Target, the bacterial large ribosomal subunit protein bL17: MRHRKAGRKFGRRTNPRKNLFRNLAVSLILHERMTTTLAKAKTIQPIVERLVTLAREDTDHHRRLAWAQLGDQRAVAKLFDVIAPRFVGQPGGYTRIYRIGQRRGDGAPLALIEFVA

Starting binder, an 81-residue minibinder: QDEEELEEDFIWFMWFITLFKAFLKLPPEEREEFKRDFKDDIEDFEEFIEEFLEFLEEQGGPGKAEKLEEVWRRFKEIIEQ

This is the structural model for those sequences.
Amino acid sequence: MRHRKAGRKFGRRTNPRKNLFRNLAVSLILHERMTTTLAKAKTIQPIVERLVTLAREDTDHHRRLAWAQLGDQRAVAKLFDVIAPRFVGQPGGYTRIYRIGQRRGDGAPLALIEFVA
Amino acid sequence: QDEEELEEDFIWFMWFITLFKAFLKLPPEEREEFKRDFKDDIEDFEEFIEEFLEFLEEQGGPGKAEKLEEVWRRFKEIIEQ
């Protein structure tokens, strides 16, 4: 039987877990290219491209939503002020993944992901 | 303020749904890489999902969490392959 305490707030307990892929997305936005495993690149790609689509319309609401996902002021600023303006009029296809070899320890396929412009 | 935190939690779940869809599109060999790389993250996230499903049912009544629960169940089945 599950025990429930009065006053428990859902979001408070799970804040550390909200970092799943957040750091990868922030890194890509700040540096515009990065090396990671192929699986990580493929899974973060749609997340980052959704953020670019969001940022093509620069509103206070959209910046707040991007902040909620990224948690990094520099990344939000770069996303809206630098990256998204390059893709005005483009409905998608903002990043590209290149296979670049294997990680030495476990042989995991490595990839470079970068913004295309 | 509590409403802003809840909105952020729902945005995070939309991020998570996007992740699941991307994972489901991976070829089987790439799914195995994902499972190795995110094993601890997935285990931590399972607790989060189960608590969120319970929260949704408490707030929205019976069946409110059914769609997300099905997506989560499907994800776990594939992970255990």

The site on the target spans helices, loops and strands. It is rich in basic residues, such as K40, K42, R64 and R103, with hydrophobic ones such as F10, F21 and I47 among them. The starting binder, which the model cannot place on the target with confidence, is the first reference. Each variant is built from the reference, the best design so far, and compared with it. All structures and binding effects here are computed, and none is an experimental finding.

## Variant 1

Swapping binder A to R at position 22 and F to M at position 52 is expected to reduce affinity. These sites lie in the first and third helices. Neither design docks reliably, so contacts offer no explanation, and the swaps are dropped.

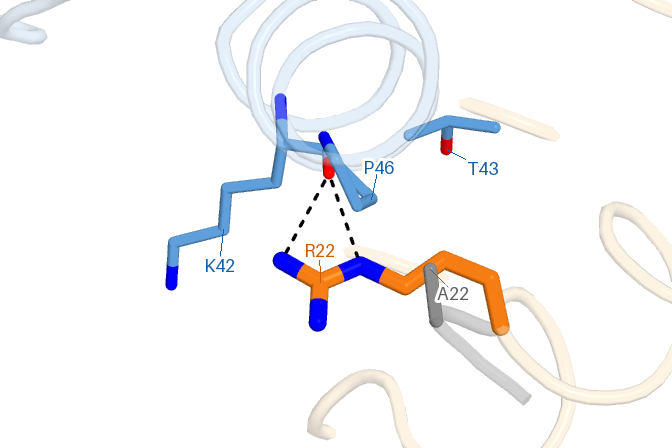
A to R at position 22 beside target K42, T43 and P46, with the old side chain gray, the new one orange and target residues blue. The close-ups each come from a single predicted structure, whose polar contacts are dashed; a bond that most other predictions lack is treated as absent in the text.

## Variant 2

With E to K at position 30 and E to R at position 54, the binder is less likely to bind, by the model. Reversing these charges in the second and third helices may be unfavorable against a basic target, but the pose remains too uncertain to tell. The reference stands.

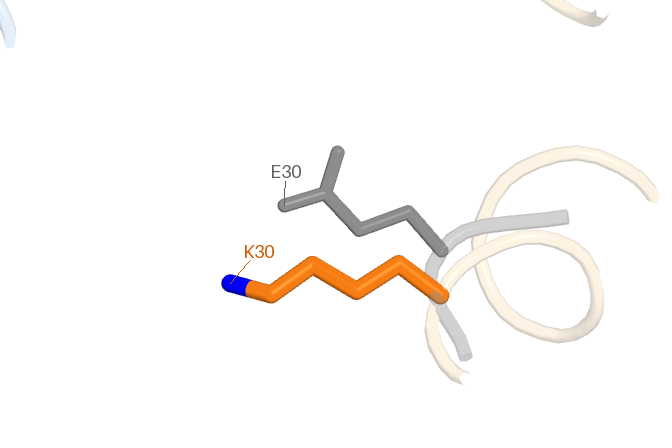
E to K at position 30, with the old binder overlaid on the new pose and no target residue in range.

## Variant 3

The pairing of A to L at position 22, in the first helix, with E to Q at position 50, in the third, is predicted to be damaging. No dependable pose emerges. Both larger residues tried at binder position 22 come with a second swap, so size cannot be singled out. Neither change is kept.

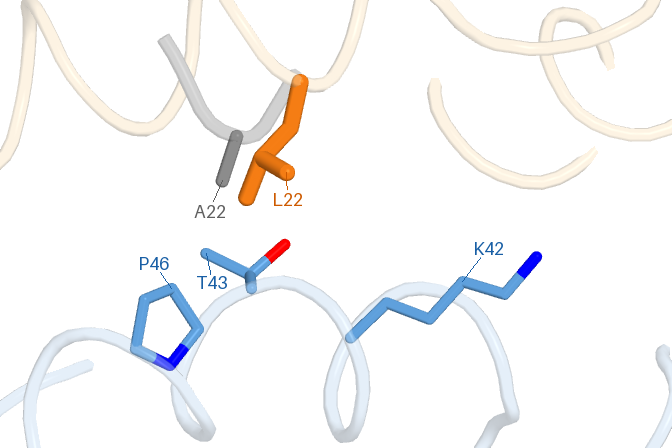
A to L at position 22, with target K42, T43 and P46.

## Variant 4

Two swaps in the third helix, E to A at position 47 and E to D at position 51, are predicted to be tolerated. The binder can now be placed, but its A47 has no lasting contact and its D51 only grazes target K9 and F10. The reference is unchanged.

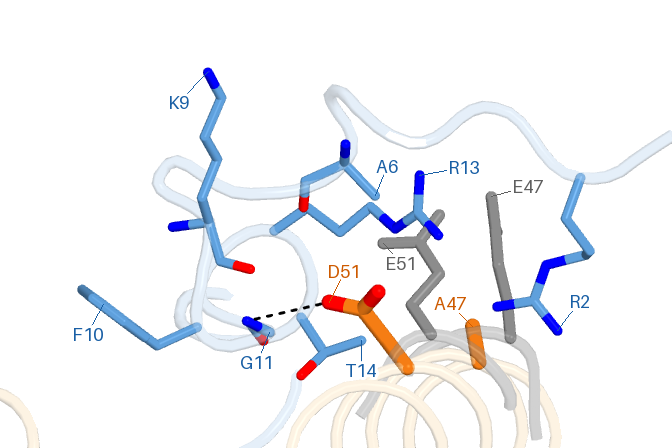
E to A at position 47 and E to D at position 51, with target residues including K9, F10 and R13.

## Variant 5

Changing E to L at position 7, in the first helix, and P to F at position 27, in a loop, is expected to reduce affinity. The binder loses a charge and a rigid loop residue, but without a credible pose the cause is unresolved. Both swaps are discarded.

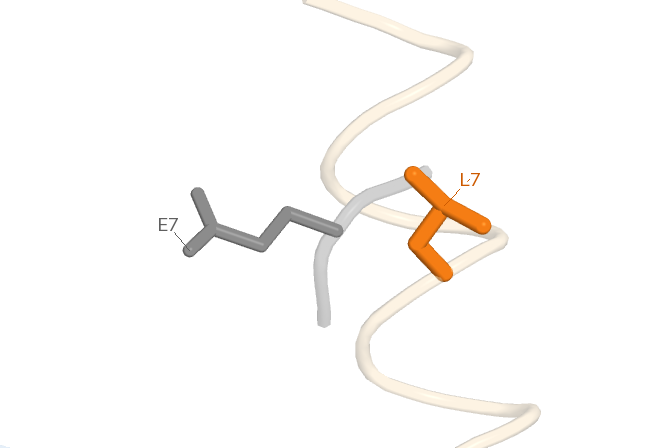
E to L at position 7, with the old binder overlaid on the new pose and no nearby target residue.

## Variant 6

On its own, E to A at position 47 leaves predicted affinity about the same. The binder's placement stays uncertain, and this third-helix acid appears to contribute little at this stage. The starting design remains the reference.

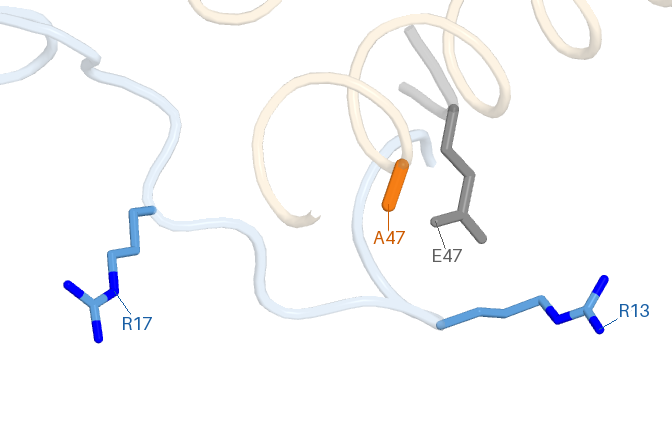
E to A at position 47, with target R13 and R17.

## Variant 7

Swapping I to A at position 11 and W to F at position 15 is expected to enhance affinity greatly. Where the reference has no reliable pose, the first helix now settles against the target. Binder A11 rests on target L65 and Q69, and binder F15 lies against target F21, R22, I47 and Q69.

Both new side chains are smaller yet hydrophobic, which may let the helix approach closely enough to cover this largely nonpolar patch. Their separate contributions are unknown. The variant becomes the reference.

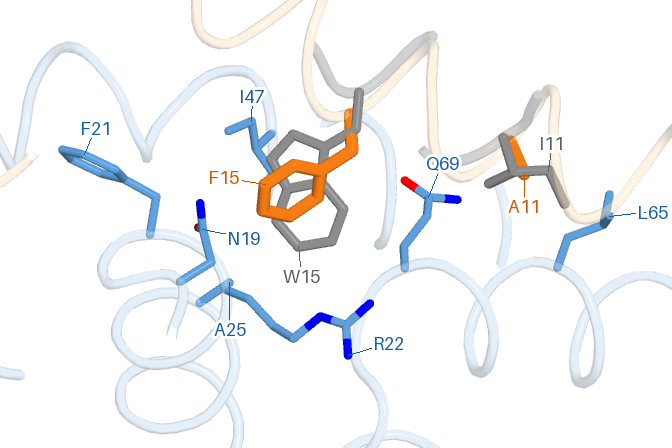
I to A at position 11 and W to F at position 15, with target residues including F21, R22, I47, L65 and Q69.

## Variant 8

A single swap, W to R at position 12, makes the binder far more likely to bind, by the model. In the first helix, binder W12 lies against target N15, P16, R22 and Q69. Binder R12 instead contacts target A68 and hydrogen bonds to its backbone, despite coming near the like charge of target R13.

Elsewhere, binder E7 gains a hydrogen bond to target H61, and binder D41 gains one to the backbone of target L20. Binder F48 leaves target G11, and binder E51 loses its salt bridge to target R13. Replacing a bulky ring with a flexible hydrogen bond donor seems to seat the binder better. This variant is the new reference.

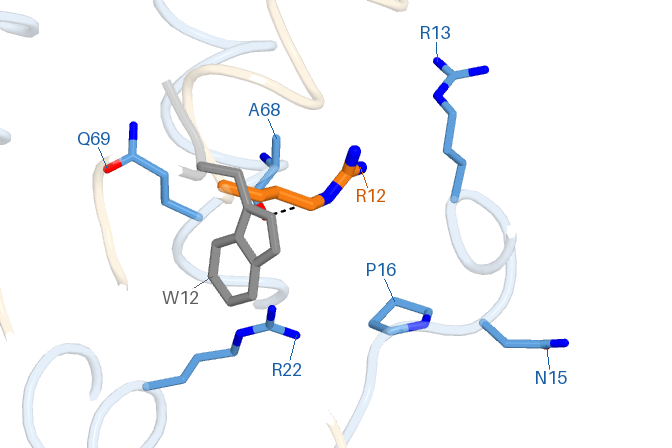
W to R at position 12, with target R13, N15, P16, R22, A68 and Q69.

## Variant 9

Together, F to I at position 38 and D to Q at position 44 are predicted to be advantageous. Both lie in the third helix. Binder I38 keeps the hydrophobic contact with target F21, while binder Q44 brushes target K18, much as the aspartate does.

The larger changes occur elsewhere. Binder F34 gains packing against target A39 and K40, and binder R36 moves away from the like charge of target R103. These shifts may outweigh the packing lost between binder F16 and target N19, and between binder L26 and target T43. Neither swap is isolated, and both pass into the reference.

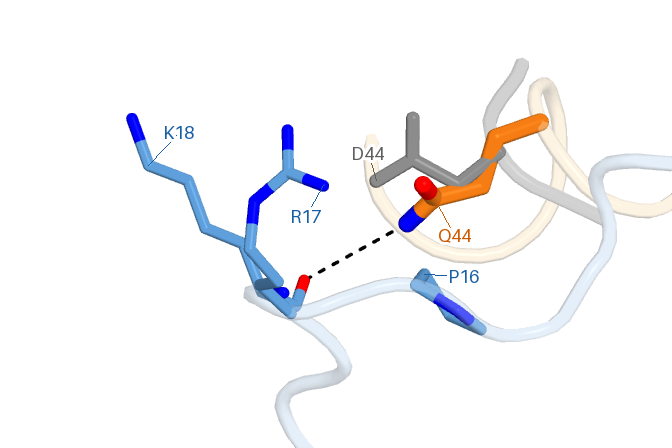
D to Q at position 44, with target P16, R17 and K18.

## Variant 10

Replacing P with F at position 62 and G with K at position 63 is predicted to be severely damaging. These binder loop positions have no persistent target contact before or after. However, binder T18, D41 and F45 lose packing on target R50, L20 and N19, respectively. Proline and glycine often shape turns, so an altered loop may shift the helices. The pair is rejected.

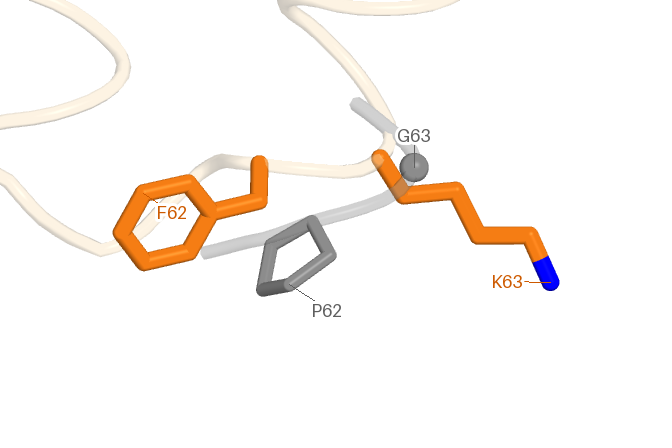
P to F at position 62 and G to K at position 63, with the old binder overlaid on the new pose and no target residue in range.

## Variant 11

The swap of E to Q at position 5 is predicted to be tolerated. Neither side chain at this first-helix position engages the target steadily, which may be why its charge is dispensable. The reference is retained.

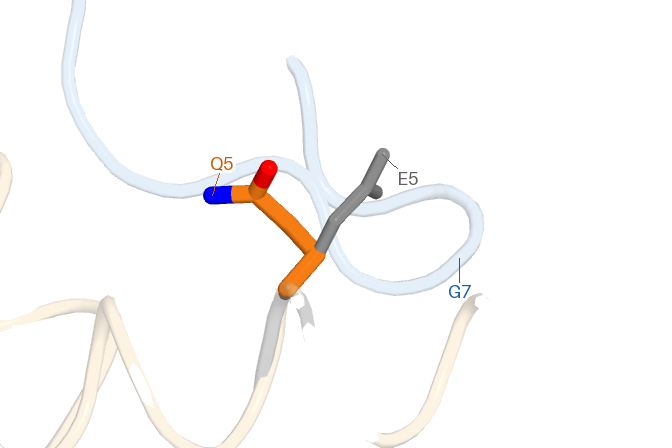
E to Q at position 5, with target G7.

## Variant 12

With K to L at position 64, the binder is about as likely to bind, by the model. This fourth-helix position stays clear of the interface whether charged or hydrophobic. The swap is not carried forward.

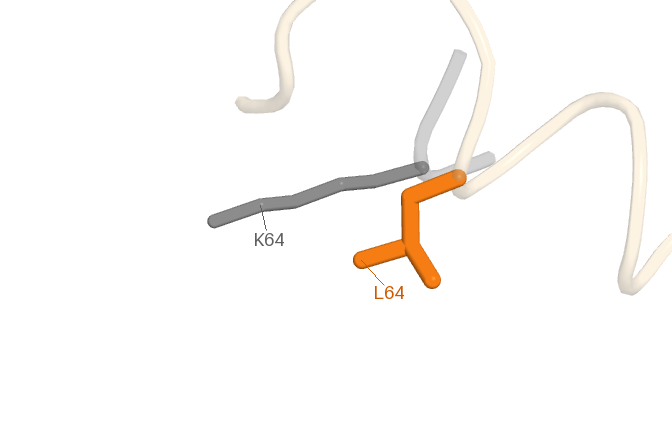
K to L at position 64, with no target residue close enough to show.

## Variant 13

Changing G to R at position 61 is expected to reduce affinity sharply. Neither loop residue holds a target contact, yet binder F34, D41 and F45 lose packing on target K40, L20 and N19, respectively. Binder R36 gains a salt bridge to target D106 but approaches target R103 again. The loop may need glycine's backbone freedom to position the helices, and the reference keeps it.

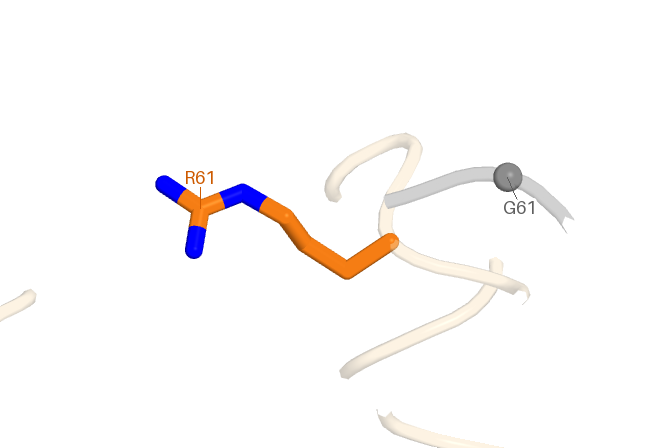
G to R at position 61, with the old binder overlaid on the new pose and no nearby target residue.

## Variant 14

The model finds the binder much less likely to bind with F to L at position 48. In the third helix, binder F48 covers target F10 and T14, whereas leucine reaches only T14. Further away, binder F34 loses target A39 and K40, and binder E33 loses its salt bridge to target R103. The aromatic contact with target F10 probably steadies the whole pose. The swap is dropped.

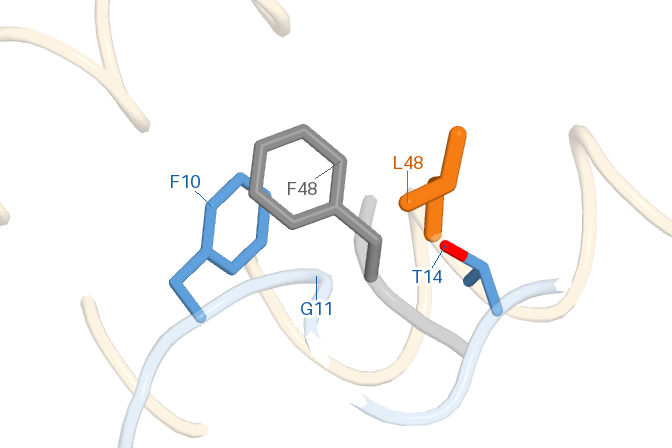
F to L at position 48, with target F10, G11 and T14.

## Variant 15

Combining F to L at position 34 with L to V at position 53 is predicted to be highly damaging. At loop position 34, leucine keeps target F21, A39 and K40 but loses T43, and the salt bridge from binder E33 to target R103 disappears. Binder position 53 stays off the interface, though valine could weaken the third helix. Either swap may be responsible, and neither is kept.

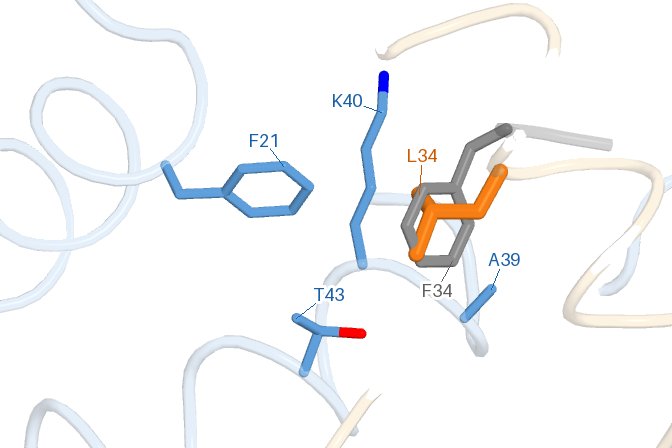
F to L at position 34, with target F21, A39, K40 and T43.

## Variant 16

Little change in affinity is expected from F to Y at position 16 with G to K at position 63. In the first helix, the added hydroxyl turns a glancing contact with target N19 into a hydrogen bond, while binder F45 loses its packing there. Binder K63 makes no lasting contact.

Its tolerance here hints that the proline swap causes the loss in variant 10. Binder R36 also nears target R103 here, so that repulsion alone is unlikely to explain the earlier losses. The reference stands.

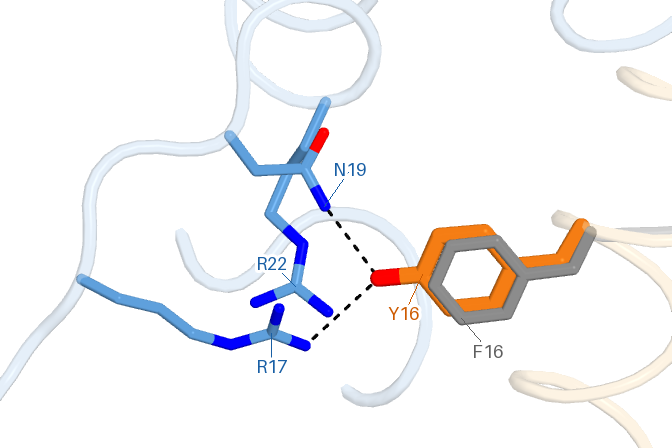
F to Y at position 16, with target R17, N19 and R22.

## Variant 17

Swapping E to Y at position 8 and E to V at position 30 is expected to reduce affinity. In the first helix, binder E8 touches target A68, while tyrosine also reaches target L65 and hydrogen bonds to target R64. Binder E7 and A11 lose packing on target H61 and L65. In the second helix, valine trades salt bridges with target K42 and R99 for contact with target A39, a plausible cost on so basic a surface. Both swaps are discarded.

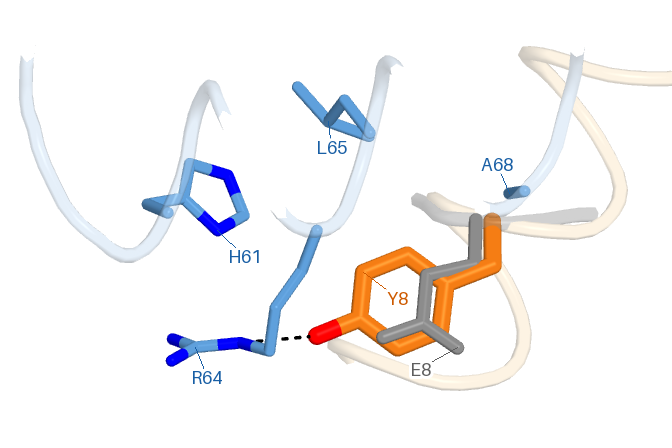
E to Y at position 8, with target H61, R64, L65 and A68.

## Variant 18

The pair E to D at position 8 and P to K at position 27 is predicted to be tolerated. Binder D8 keeps target A68 and adds a salt bridge to target R64, while binder loop position 27 gives up a faint contact with target K42. Binder E7 and A11 lose the same packing as in variant 17, which points toward the missing salt bridges there, without clearing the tyrosine. The reference is unchanged.

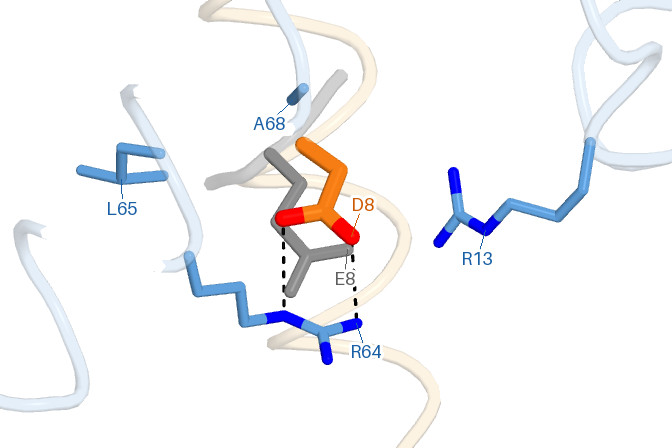
E to D at position 8, with target R13, R64, L65 and A68.

## The final design

The best design is variant 9: QDEEELEEDFARFMFFITLFKAFLKLPPEEREEFKRDIKDDIEQFEEFIEEFLEFLEEQGGPGKAEKLEEVWRRFKEIIEQ

It carries I to A at position 11, W to R at position 12, W to F at position 15, F to I at position 38 and D to Q at position 44. Its interface is modelled with confidence, and it is predicted to bind far better than the start.

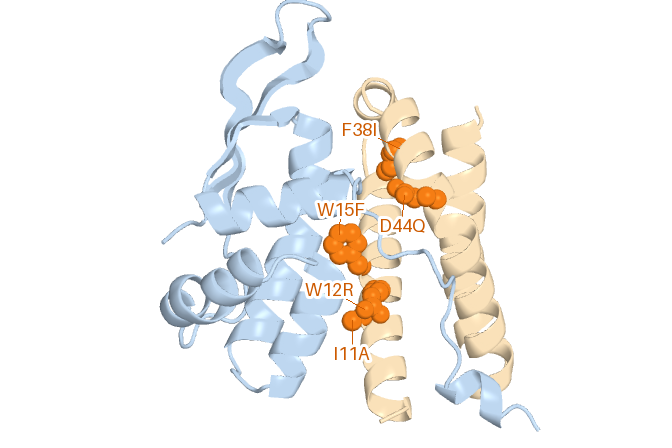
The final complex, with the target pale blue, the binder pale orange and side chains that differ from the start as orange spheres.

## What the target favors

The predictions favor a hydrophobic center, with binder F15, L19, F34 and I38 around target F21, and a small binder A11 against target L65 and Q69. Binder position 12 does better with arginine, which bonds to the backbone of target A68, than with tryptophan. Binder F48 appears to need its ring against target F10, which binder F52 and F55 also contact.

Around this center, the modelled interface pairs acids with the target's bases: binder E4 with target R64, binder E30 with target K42 and R99, binder E33 with target R103, and binder D37 with target K40.

The predictions argue against shrinking binder F48 or putting arginine in place of binder G61, although that glycine lies off the interface. With less certainty, because the swaps come in pairs, they also disfavor keeping both bulky starting residues at binder positions 11 and 15, removing the acid at 30, shrinking the ring at 34 and replacing the proline at 62.